The starting design is an antibody Fv, a paired heavy and light variable domain, modelled against a DUF2190 family protein from Alphaproteobacteria.

Target: MKTYVQPGERITVTAAAAASAGDGVLIGNLFGVAFGDAEIGDSLTLATTGVYTMPKVSTDAFTVGAVAFWDDSNGVVTTDDDTGSNARIGLAVTAAGNPSASVNVRLDG

Starting design: VH: QVQLVQSGAEVKKPGSSVKVSCKASGGSIRRRAISWVRQAPGQGLEWMGGIFPVIDFTNYAQKFQGRVTITADESTSTAYMELSSLRSEDTAVYYCARAKGFKAGLGFWGQGTLVTVSS VL: DIVMTQSPDSLAVSLGERATINCKSSQSLLNIDTEINYLAWYQQKPGQPPKLLIYWASTRASGVPDRFSGSGSGTDFTLTISSLQAEDVAVYYCQQEYSDLWTFGQGTKVEIK

The predicted pose of the binder on its target:
């Protein structure tokens, strides 16, 4: 197929901000988890699929299958869509209570 | 290029408390966990607790629960550790350390603050 | 609490030879959903703060020489220095980030024989 480029599970972009391995990175509607460290202007590979342990709003409680939203201003996962301002990034695959620091999220891709 | 600069050495009497500061420069403390780790003379590293400012999450090692308070001031990029009811065995170097990323190790360390507890 | 036990407590190795440090955890550090082992290694030279060497059991931190490598999974982990150099004389610590209550191993002192 002439339009096929790659599977899309990992996408390399130019880092718009410093990133460390494991960071959530949102570029427009593209969300991924940084595969390594990058400084502004470096190549940055994002994982767009798979399950990742991510920081969450500590008081938000997730059940398995709950929608995970990304609060980009704070760099955390939340249950709150913030009236559409927080992008959906995937689903929780473990329960994460109130309070707790993290949730495992399967990325939508 | 994050740098962590801690407050200076302190000499304290038993029963008092100490508050050590840890100021980040070259980066914010908001989106990374800050841990406090101490090391008594000739001993290993001991995690005391940490704070993750953006999610308002604080956790303490059981040994220090009730004696330690860890706080952060995001506006000054400064974390604090206060240890109360000091005893001579609390004599140690106290480090602050900032996570490199979420559960990706403590990548940045302060210079350490010697706290000496003696009569 | 997850107990981290290192062996040996001290180790003397000739320059250019391999140093091997073991770390055992009382519980698995493998997150089965992410397939990541939340285990880090630190180097501490006398009079200095610790320095991060390895995170996620086997990933070298930026600026760490290739002679340092981490391996293992679950409860058994190894730090290897493939060709010991003079500047590698230090105490080495493993540390778990699997739980919200972090713990260090007791340390392993590496010396030149």
């Amino acid at each position: 197929m002439k339009t096929y480029v790659q599977p899309g599970e990992r996408i390399t972009v130019t880092a718009a901000a410093a990133a460390s391995a494991g960071d959530g990175v949102l570029i427009g509607n593209l969300f991924g988890v940084a595969f390594g460290d990058a400084e502004i202007g470096d190549s940055l590979t994002l994982a767009t699929t798979g399950v990742y342990t991510m920081p969450k709003v500590s008081t938000d409680a997730f059940t398995v299958g709950a929608v995970a939203f990304w609060d980009d201003s704070n760099g955390v996962v939340t249950t709150d869509d913030d009236t559409g301002s927080n992008a959906r990034i995937g689903l929780a695959v473990t329960a994460a209570g109130n309070p707790s620091a993290s949730v495992n999220v399967r990325l939508d891709g | 290029q994050v740098q962590l600069v801690q407050s200076g050495a302190e000499v304290k009497k038993p029963g008092s408390s100490v508050k050590v500061s840890c100021k980040a420069s070259g980066g914010s403390i908001r989106r990374r966990a800050i841990s406090w780790v101490r090391q008594a003379p000739g001993q290993g590293l001991e995690w005391m607790g940490g704070i993750f400012p953006v999610i308002d999450f604080t956790n303490y090692a059981q040994k220090f629960q009730g004696r330690v308070t860890i706080t952060a001031d995001e506006s000054t990029s400064t974390a604090y550790m206060e240890l109360s009811s000091l005893r001579s065995e609390d004599t140690a170097v106290y480090y602050c350390a900032r996570a490199k990323g979420f559960k990706a190790g403590l990548g940045f360390w302060g210079q350490g603050t010697l706290v000496t507890v003696s009569s | 609490d997850i107990v981290m036990t290192q062996s040996p407590d001290s180790l003397a190795v000739s320059l250019g030879e391999r140093a091997t440090i073991n770390c055992k955890s009382s519980q698995s550090l493998l997150n089965i959903d992410t397939e990541i082992n939340y285990l880090a290694w630190y180097q501490q030279k006398p009079g200095q703060p610790p320095k991060l060497l390895i995170y996620w059991a086997s990933t070298r931190a930026s600026g760490v020489p290739d002679r340092f490598s981490g391996s293992g999974s679950g409860t058994d982990f190894t730090l290897t220095i493939s060709s010991l150099q003079a500047e590698d004389v230090a105490v080495y610590y493993c540390q778990q980030e699997y739980s919200d209550l972090w713990t260090f191993g007791q340390g392993t002192k590496v010396e030149i024989k």

Every structure and outcome here is a computer prediction, with nothing measured at the bench. Numbering runs sequentially along each chain, without an antibody numbering scheme.

Heavy Phe102, in CDR-H3, lies against target Thr53, Met54, Pro55 and Ser102. The heavy CDR-H2 loop meets target Pro55 through Ser58, while heavy Arg32 and Lys100 form salt bridges with target Asp23 and Asp37. The light CDR-L1 loop covers target Val51 through Thr53 and reaches target Asn104. Each variant is compared with the parent sequence, meaning the best design so far.

## Two arginines and an aspartate

Heavy Arg31 hydrogen-bonds to the backbone of target Asp72 and Ser73, heavy Arg32 pairs with target Asp23, and light Asp33 hydrogen-bonds to target Asn104. Does heavy R31D/R32I with light D33A improve predicted binding?

No, it declines sharply, and the model cannot place the antibody with confidence. Trading two positive charges for an acid and a hydrocarbon probably suits this acidic surface poorly, though no swap is tested alone.

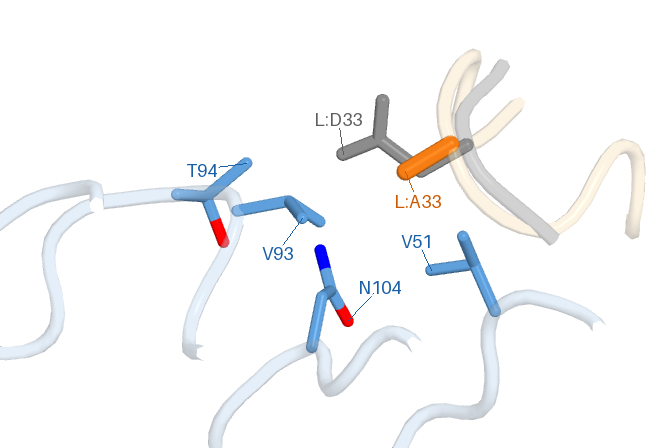
Light D33A near target Val51, Val93, Thr94 and Asn104, with the old side chain gray, the new one orange and the target blue. In every panel, a dashed line is a polar contact in that particular model; a bond that most other predictions lack is treated as absent in the text.

## Across the heavy loops

Heavy Arg31 and Val54 both rest on target Asn74, and heavy Gly101 grazes target Ser20 and Ala21. Does predicted binding drop with heavy R31K/V54Q/G101L?

Yes, steeply, again without a reliable pose. Lysine keeps the charge but lacks arginine's broad hydrogen-bonding head, and the other two swaps add bulk. Any of these could be responsible.

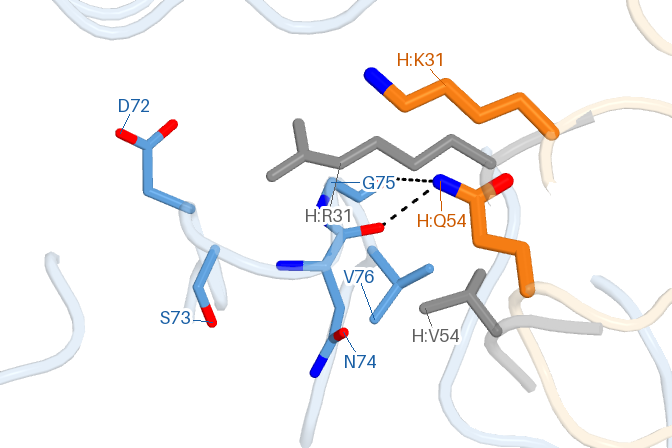
Heavy V54Q and R31K beside target Asp72 through Val76.

## Alanines in CDR-H2

Next to heavy Val54, heavy Ile55 nestles against target Lys56, Val57, Val76 and Ala101, and its backbone bonds to target Ser58. Is heavy V54A/I55A predicted to raise affinity, lower it or leave it alone?

It raises it, and this becomes the parent sequence. Heavy Ala54 still touches target Asn74, while heavy Ala55 gives up the packing but pairs backbone to backbone with target Ser58. Heavy Lys103 now reaches target Thr53, and light Asp100 bonds to the backbone of target Ala101. Smaller side chains may let the antibody settle closer.

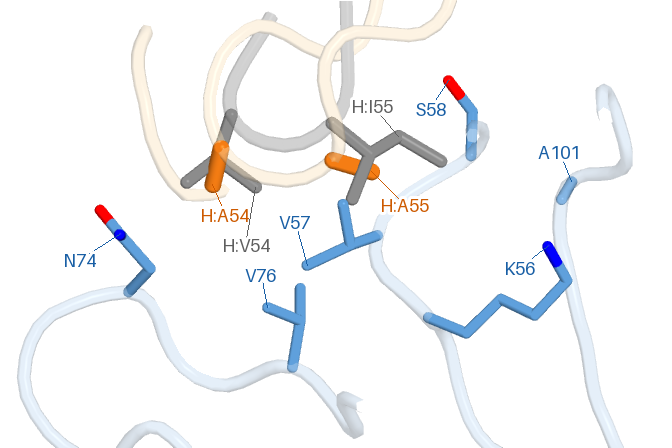
Heavy I55A and V54A with target Lys56, Val57, Ser58, Asn74, Val76 and Ala101.

## Leucine in CDR-H3

Heavy Phe102 now touches target Ala101 along with its original partners, and light Asp33 still bonds to target Asn104. Does heavy F102L with light D33T bind better in the model?

No, it binds less well. The leucine misses target Ala101, and the threonine leans on target Val51 and Asn104 without the hydrogen bond. Light Asp100 also loses its bond. A flat ring may fill this site better, though the light swap could share the blame.

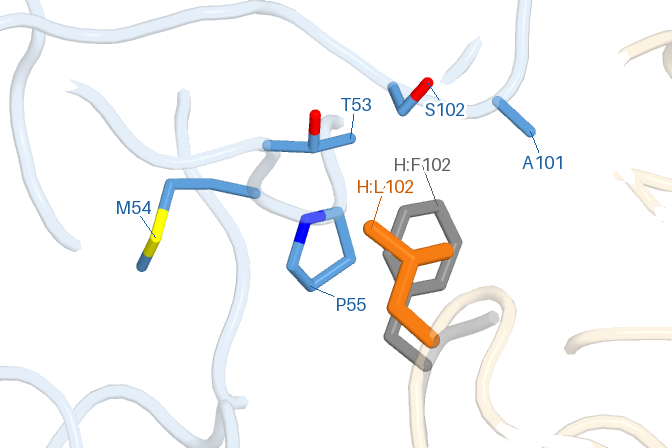
Heavy F102L against target Thr53, Met54, Pro55, Ala101 and Ser102.

## A lysine and an asparagine

Heavy Lys100 pairs with target Asp37 and bonds through its backbone to target Ser20. Light Asn31 hydrogen-bonds to target Thr53 and Asn104. Does heavy K100R with light N31Y weaken predicted binding?

Yes, it does. The arginine keeps the lysine's contacts, but the tyrosine merely rests on target Thr53. Losing the small amide's hydrogen bonds is the likelier cause.

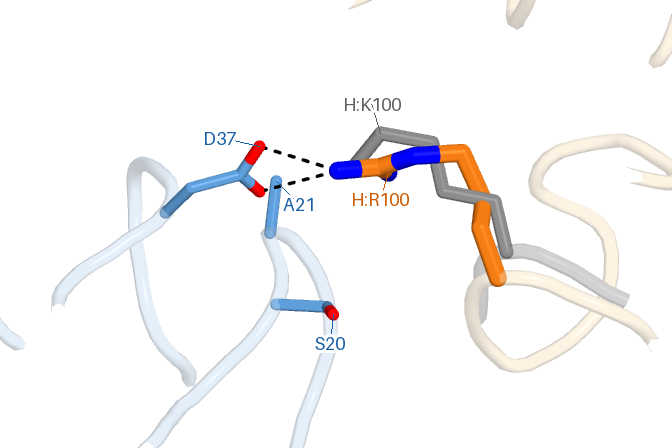
Heavy K100R near target Ser20, Ala21 and Asp37.

## Methionine and an amide

Heavy Phe102 and light Asp100 both contact target Ala101, one by packing and the other by a hydrogen bond. Is heavy F102M with light D100N expected to help affinity, hurt it or do neither?

It hurts a great deal. Methionine misses target Ala101, the asparagine only brushes it, and light Asn31 loses its hydrogen bonds. An acid accepts a backbone NH bond more strongly than an amide does, which may explain part of the loss.

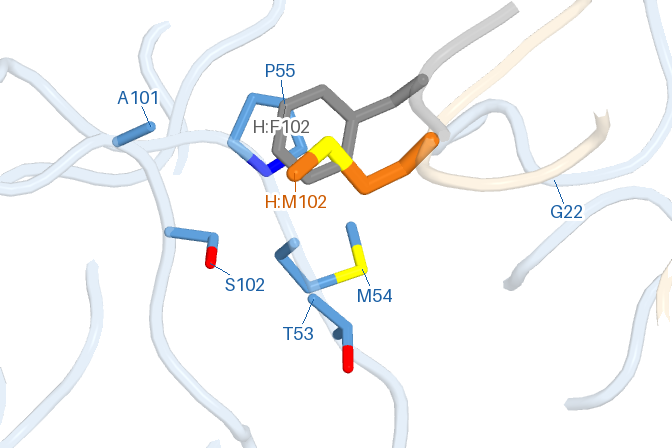
Heavy F102M with target Gly22, Thr53 through Pro55, Ala101 and Ser102.

## Two tyrosines and a glycine

Heavy Phe57 lies on target Ser58, Ser100 and Ala101. Light Asn31 bonds to target Thr53 and Asn104, and light Asp100 to target Ala101. Does heavy F57Y with light N31G/D100Y improve on the parent's predicted binding?

No, it falls far short. Heavy Tyr57 sits much as the phenylalanine did, but neither new light residue keeps a lasting contact, and light Tyr38 stops bonding to target Thr53. The missing polar anchors probably matter most.

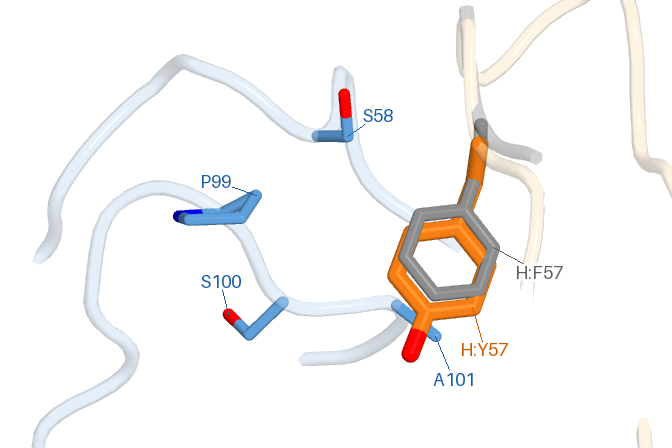
Heavy F57Y beside target Ser58, Pro99, Ser100 and Ala101.

## Exchanging polar and aromatic groups

Heavy Arg30 bonds to target Asn74, heavy Phe102 covers the patch around target Pro55, and light Asp33 bonds to target Asn104. Does computed binding fall with heavy R30D/F102N and light D33F?

Yes, heavily, and no dependable pose emerges. Plausible causes include a polar amide replacing the central ring and a new acid near target Asp72, but they cannot be separated.

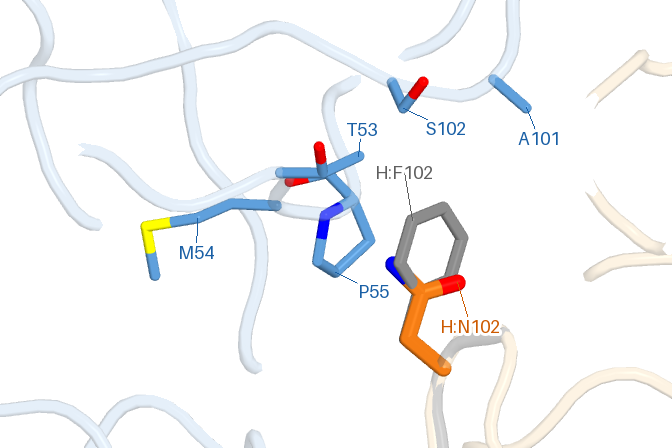
Heavy F102N, laid onto the parent's pose, with target Thr53 through Pro55, Ala101 and Ser102.

## One contact and two bystanders

Light Asp33 bonds to target Asn104, while heavy Thr58 and light Trp102 have no consistent contact with the target. Does heavy T58I with light D33Y/W102P enhance predicted affinity, reduce it or leave it level?

It enhances it, and all three swaps enter the parent sequence. Light Tyr33 trades the hydrogen bond for packing on target Val93 and Thr94, surfaces that could well suit a ring. The other two still make no lasting contact, though they might help by shaping their loops.

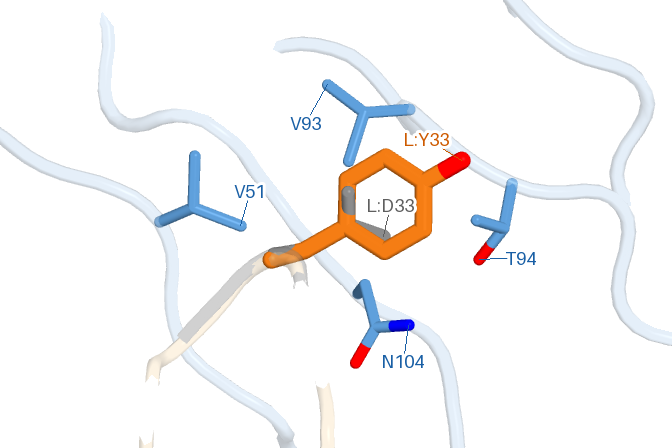
Light D33Y with target Val51, Val93, Thr94 and Asn104.

## Loop backbone and a hydroxyl

Heavy Pro53 has no stable target contact, heavy Asp56 bonds through its backbone to target Ser58, and light Tyr38 hydrogen-bonds to target Thr53. Is predicted binding stronger with heavy P53L/D56G and light Y38F?

Yes, and this is the new parent sequence. Heavy Gly56 keeps the backbone bond, heavy Leu53 stays off the target, and light Phe38 packs on target Thr53. Light Trp56 slips off target Gly22. These contacts don't explain the gain, though removing a proline and adding a glycine might relax CDR-H2.

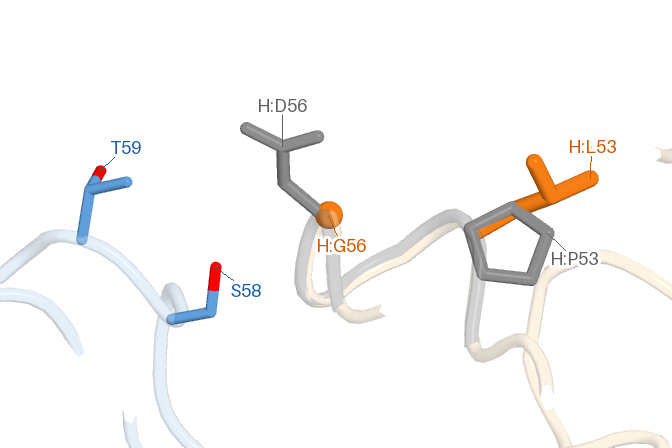
Heavy D56G and P53L near target Ser58 and Thr59.

## Around target Thr53

Heavy Lys103 and light Phe38 press on target Thr53, and light Thr34 spans target Val51 through Thr53. Does modelled binding drop with heavy K103Y and light T34N/F38R?

Yes, it drops. Both new light residues hydrogen-bond to target Thr53, and heavy Tyr103 bonds to target Ser102. However, light Asn34 no longer covers target Val51 and Tyr52, light Tyr33 leaves target Val93, and light Asp100 loses its bond. The new bonds apparently fail to repay those losses.

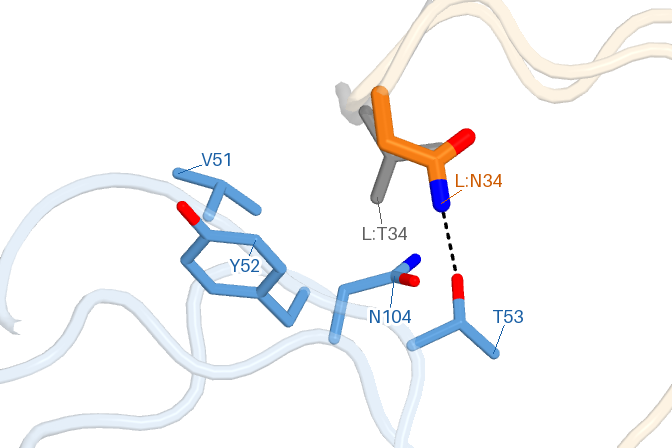
Light T34N beside target Val51, Tyr52, Thr53 and Asn104.

## Branched side chains

Heavy Phe52 sits on target Pro55, heavy Ala54 on target Asn74, and light Thr34 on target Val51 through Thr53. Is heavy F52L/A54T with light T34I a predicted gain, a loss or a tie?

It is a large loss. The isoleucine keeps the threonine's contacts and heavy Thr54 adds a bond to the backbone of target Asn74, but heavy Leu52 scarcely reaches target Pro55. Heavy Lys103 and light Tyr33 also lose packing. Aromatic rings stack well on proline, so F52L is a reasonable suspect.

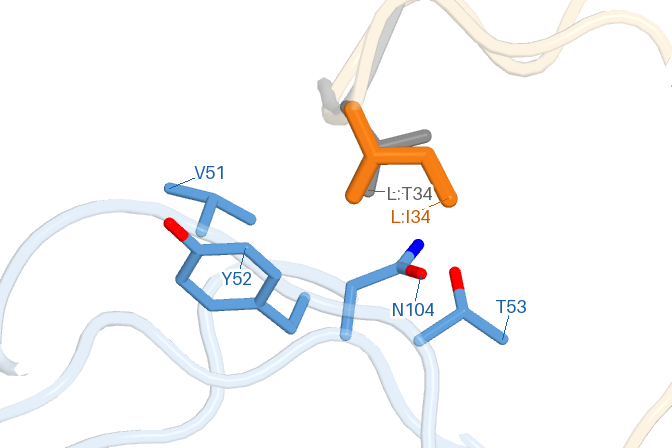
Light T34I against target Val51 through Thr53 and Asn104.

## One larger residue, two smaller

Heavy Ala55 bonds through its backbone to target Ser58. Light Tyr33 touches target Val93, Thr94 and Asn104, and light Trp56 touches target Ala21. Does heavy A55L with light Y33N/W56H improve predicted binding?

No, it declines. The leucine adds packing on target Pro55, Val76 and Ala101, but heavy Phe52 loses target Pro55, perhaps crowded out. Light Asn33 bonds to target Asn104 yet misses Thr94, and light His56 loses its hold on the target.

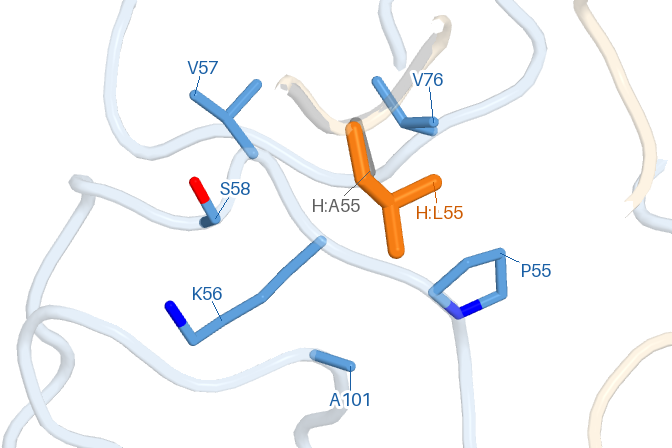
Heavy A55L with target Pro55 through Ser58, Val76 and Ala101.

## Added bulk on both chains

Heavy Phe52 rests on target Pro55, heavy Gly56 bonds to target Ser58, and light Thr34 covers target Val51 through Thr53. Does predicted binding suffer with heavy F52Y/G56R and light T34L?

Yes, it does. Both heavy positions keep their contacts, but light Leu34 misses target Val51. Heavy Phe57 leaves target Ser100, heavy Lys103 leaves target Thr53, and light Asn31 stops bonding to target Asn104. The larger side chains may nudge the interface out of register.

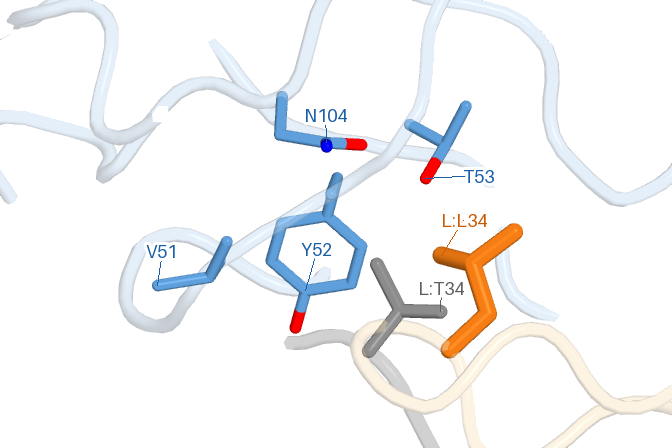
Light T34L near target Val51, Tyr52, Thr53 and Asn104.

## What this target wants

The best design carries heavy P53L/V54A/I55A/D56G/T58I and light D33Y/Y38F/W102P, and is predicted to bind far better than the start.

Final design: VH: QVQLVQSGAEVKKPGSSVKVSCKASGGSIRRRAISWVRQAPGQGLEWMGGIFLAAGFINYAQKFQGRVTITADESTSTAYMELSSLRSEDTAVYYCARAKGFKAGLGFWGQGTLVTVSS VL: DIVMTQSPDSLAVSLGERATINCKSSQSLLNIYTEINFLAWYQQKPGQPPKLLIYWASTRASGVPDRFSGSGSGTDFTLTISSLQAEDVAVYYCQQEYSDLPTFGQGTKVEIK

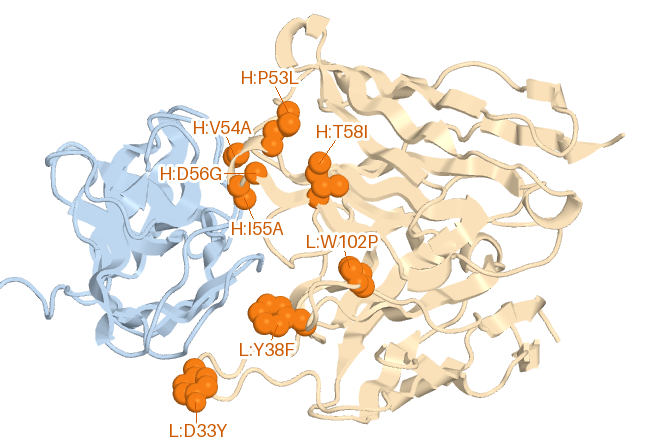
The whole final complex, with the target pale blue, the binder pale orange and side chains that differ from the start as orange spheres.

Because the swaps came in groups, each preference is an inference. The predictions favor an aromatic core, with heavy Phe102 over target Thr53 through Pro55, heavy Phe52 on target Pro55, and heavy Phe57 by target Ser100 and Ala101. Small residues at heavy 54 through 56 appear to suit the backbone's approach to target Ser58. Around this core, heavy Arg30 and Arg31 hold the target's Asp72 to Asn74 loop, while heavy Arg32 and Lys100 meet target Asp23 and Asp37.

On the light chain, the predictions favor Asn31 bonding to target Thr53 and Asn104, and Asp100 bonding to the backbone of target Ala101. They also favor Tyr33 reaching target Val93 and Thr94, with compact Thr34 and aromatic Phe38 against target Thr53. They argue against acids in place of the CDR-H1 arginines, non-aromatic residues at heavy 52 or 102, renewed bulk at heavy 54 through 56, and new hydrogen bonds bought at the cost of existing packing.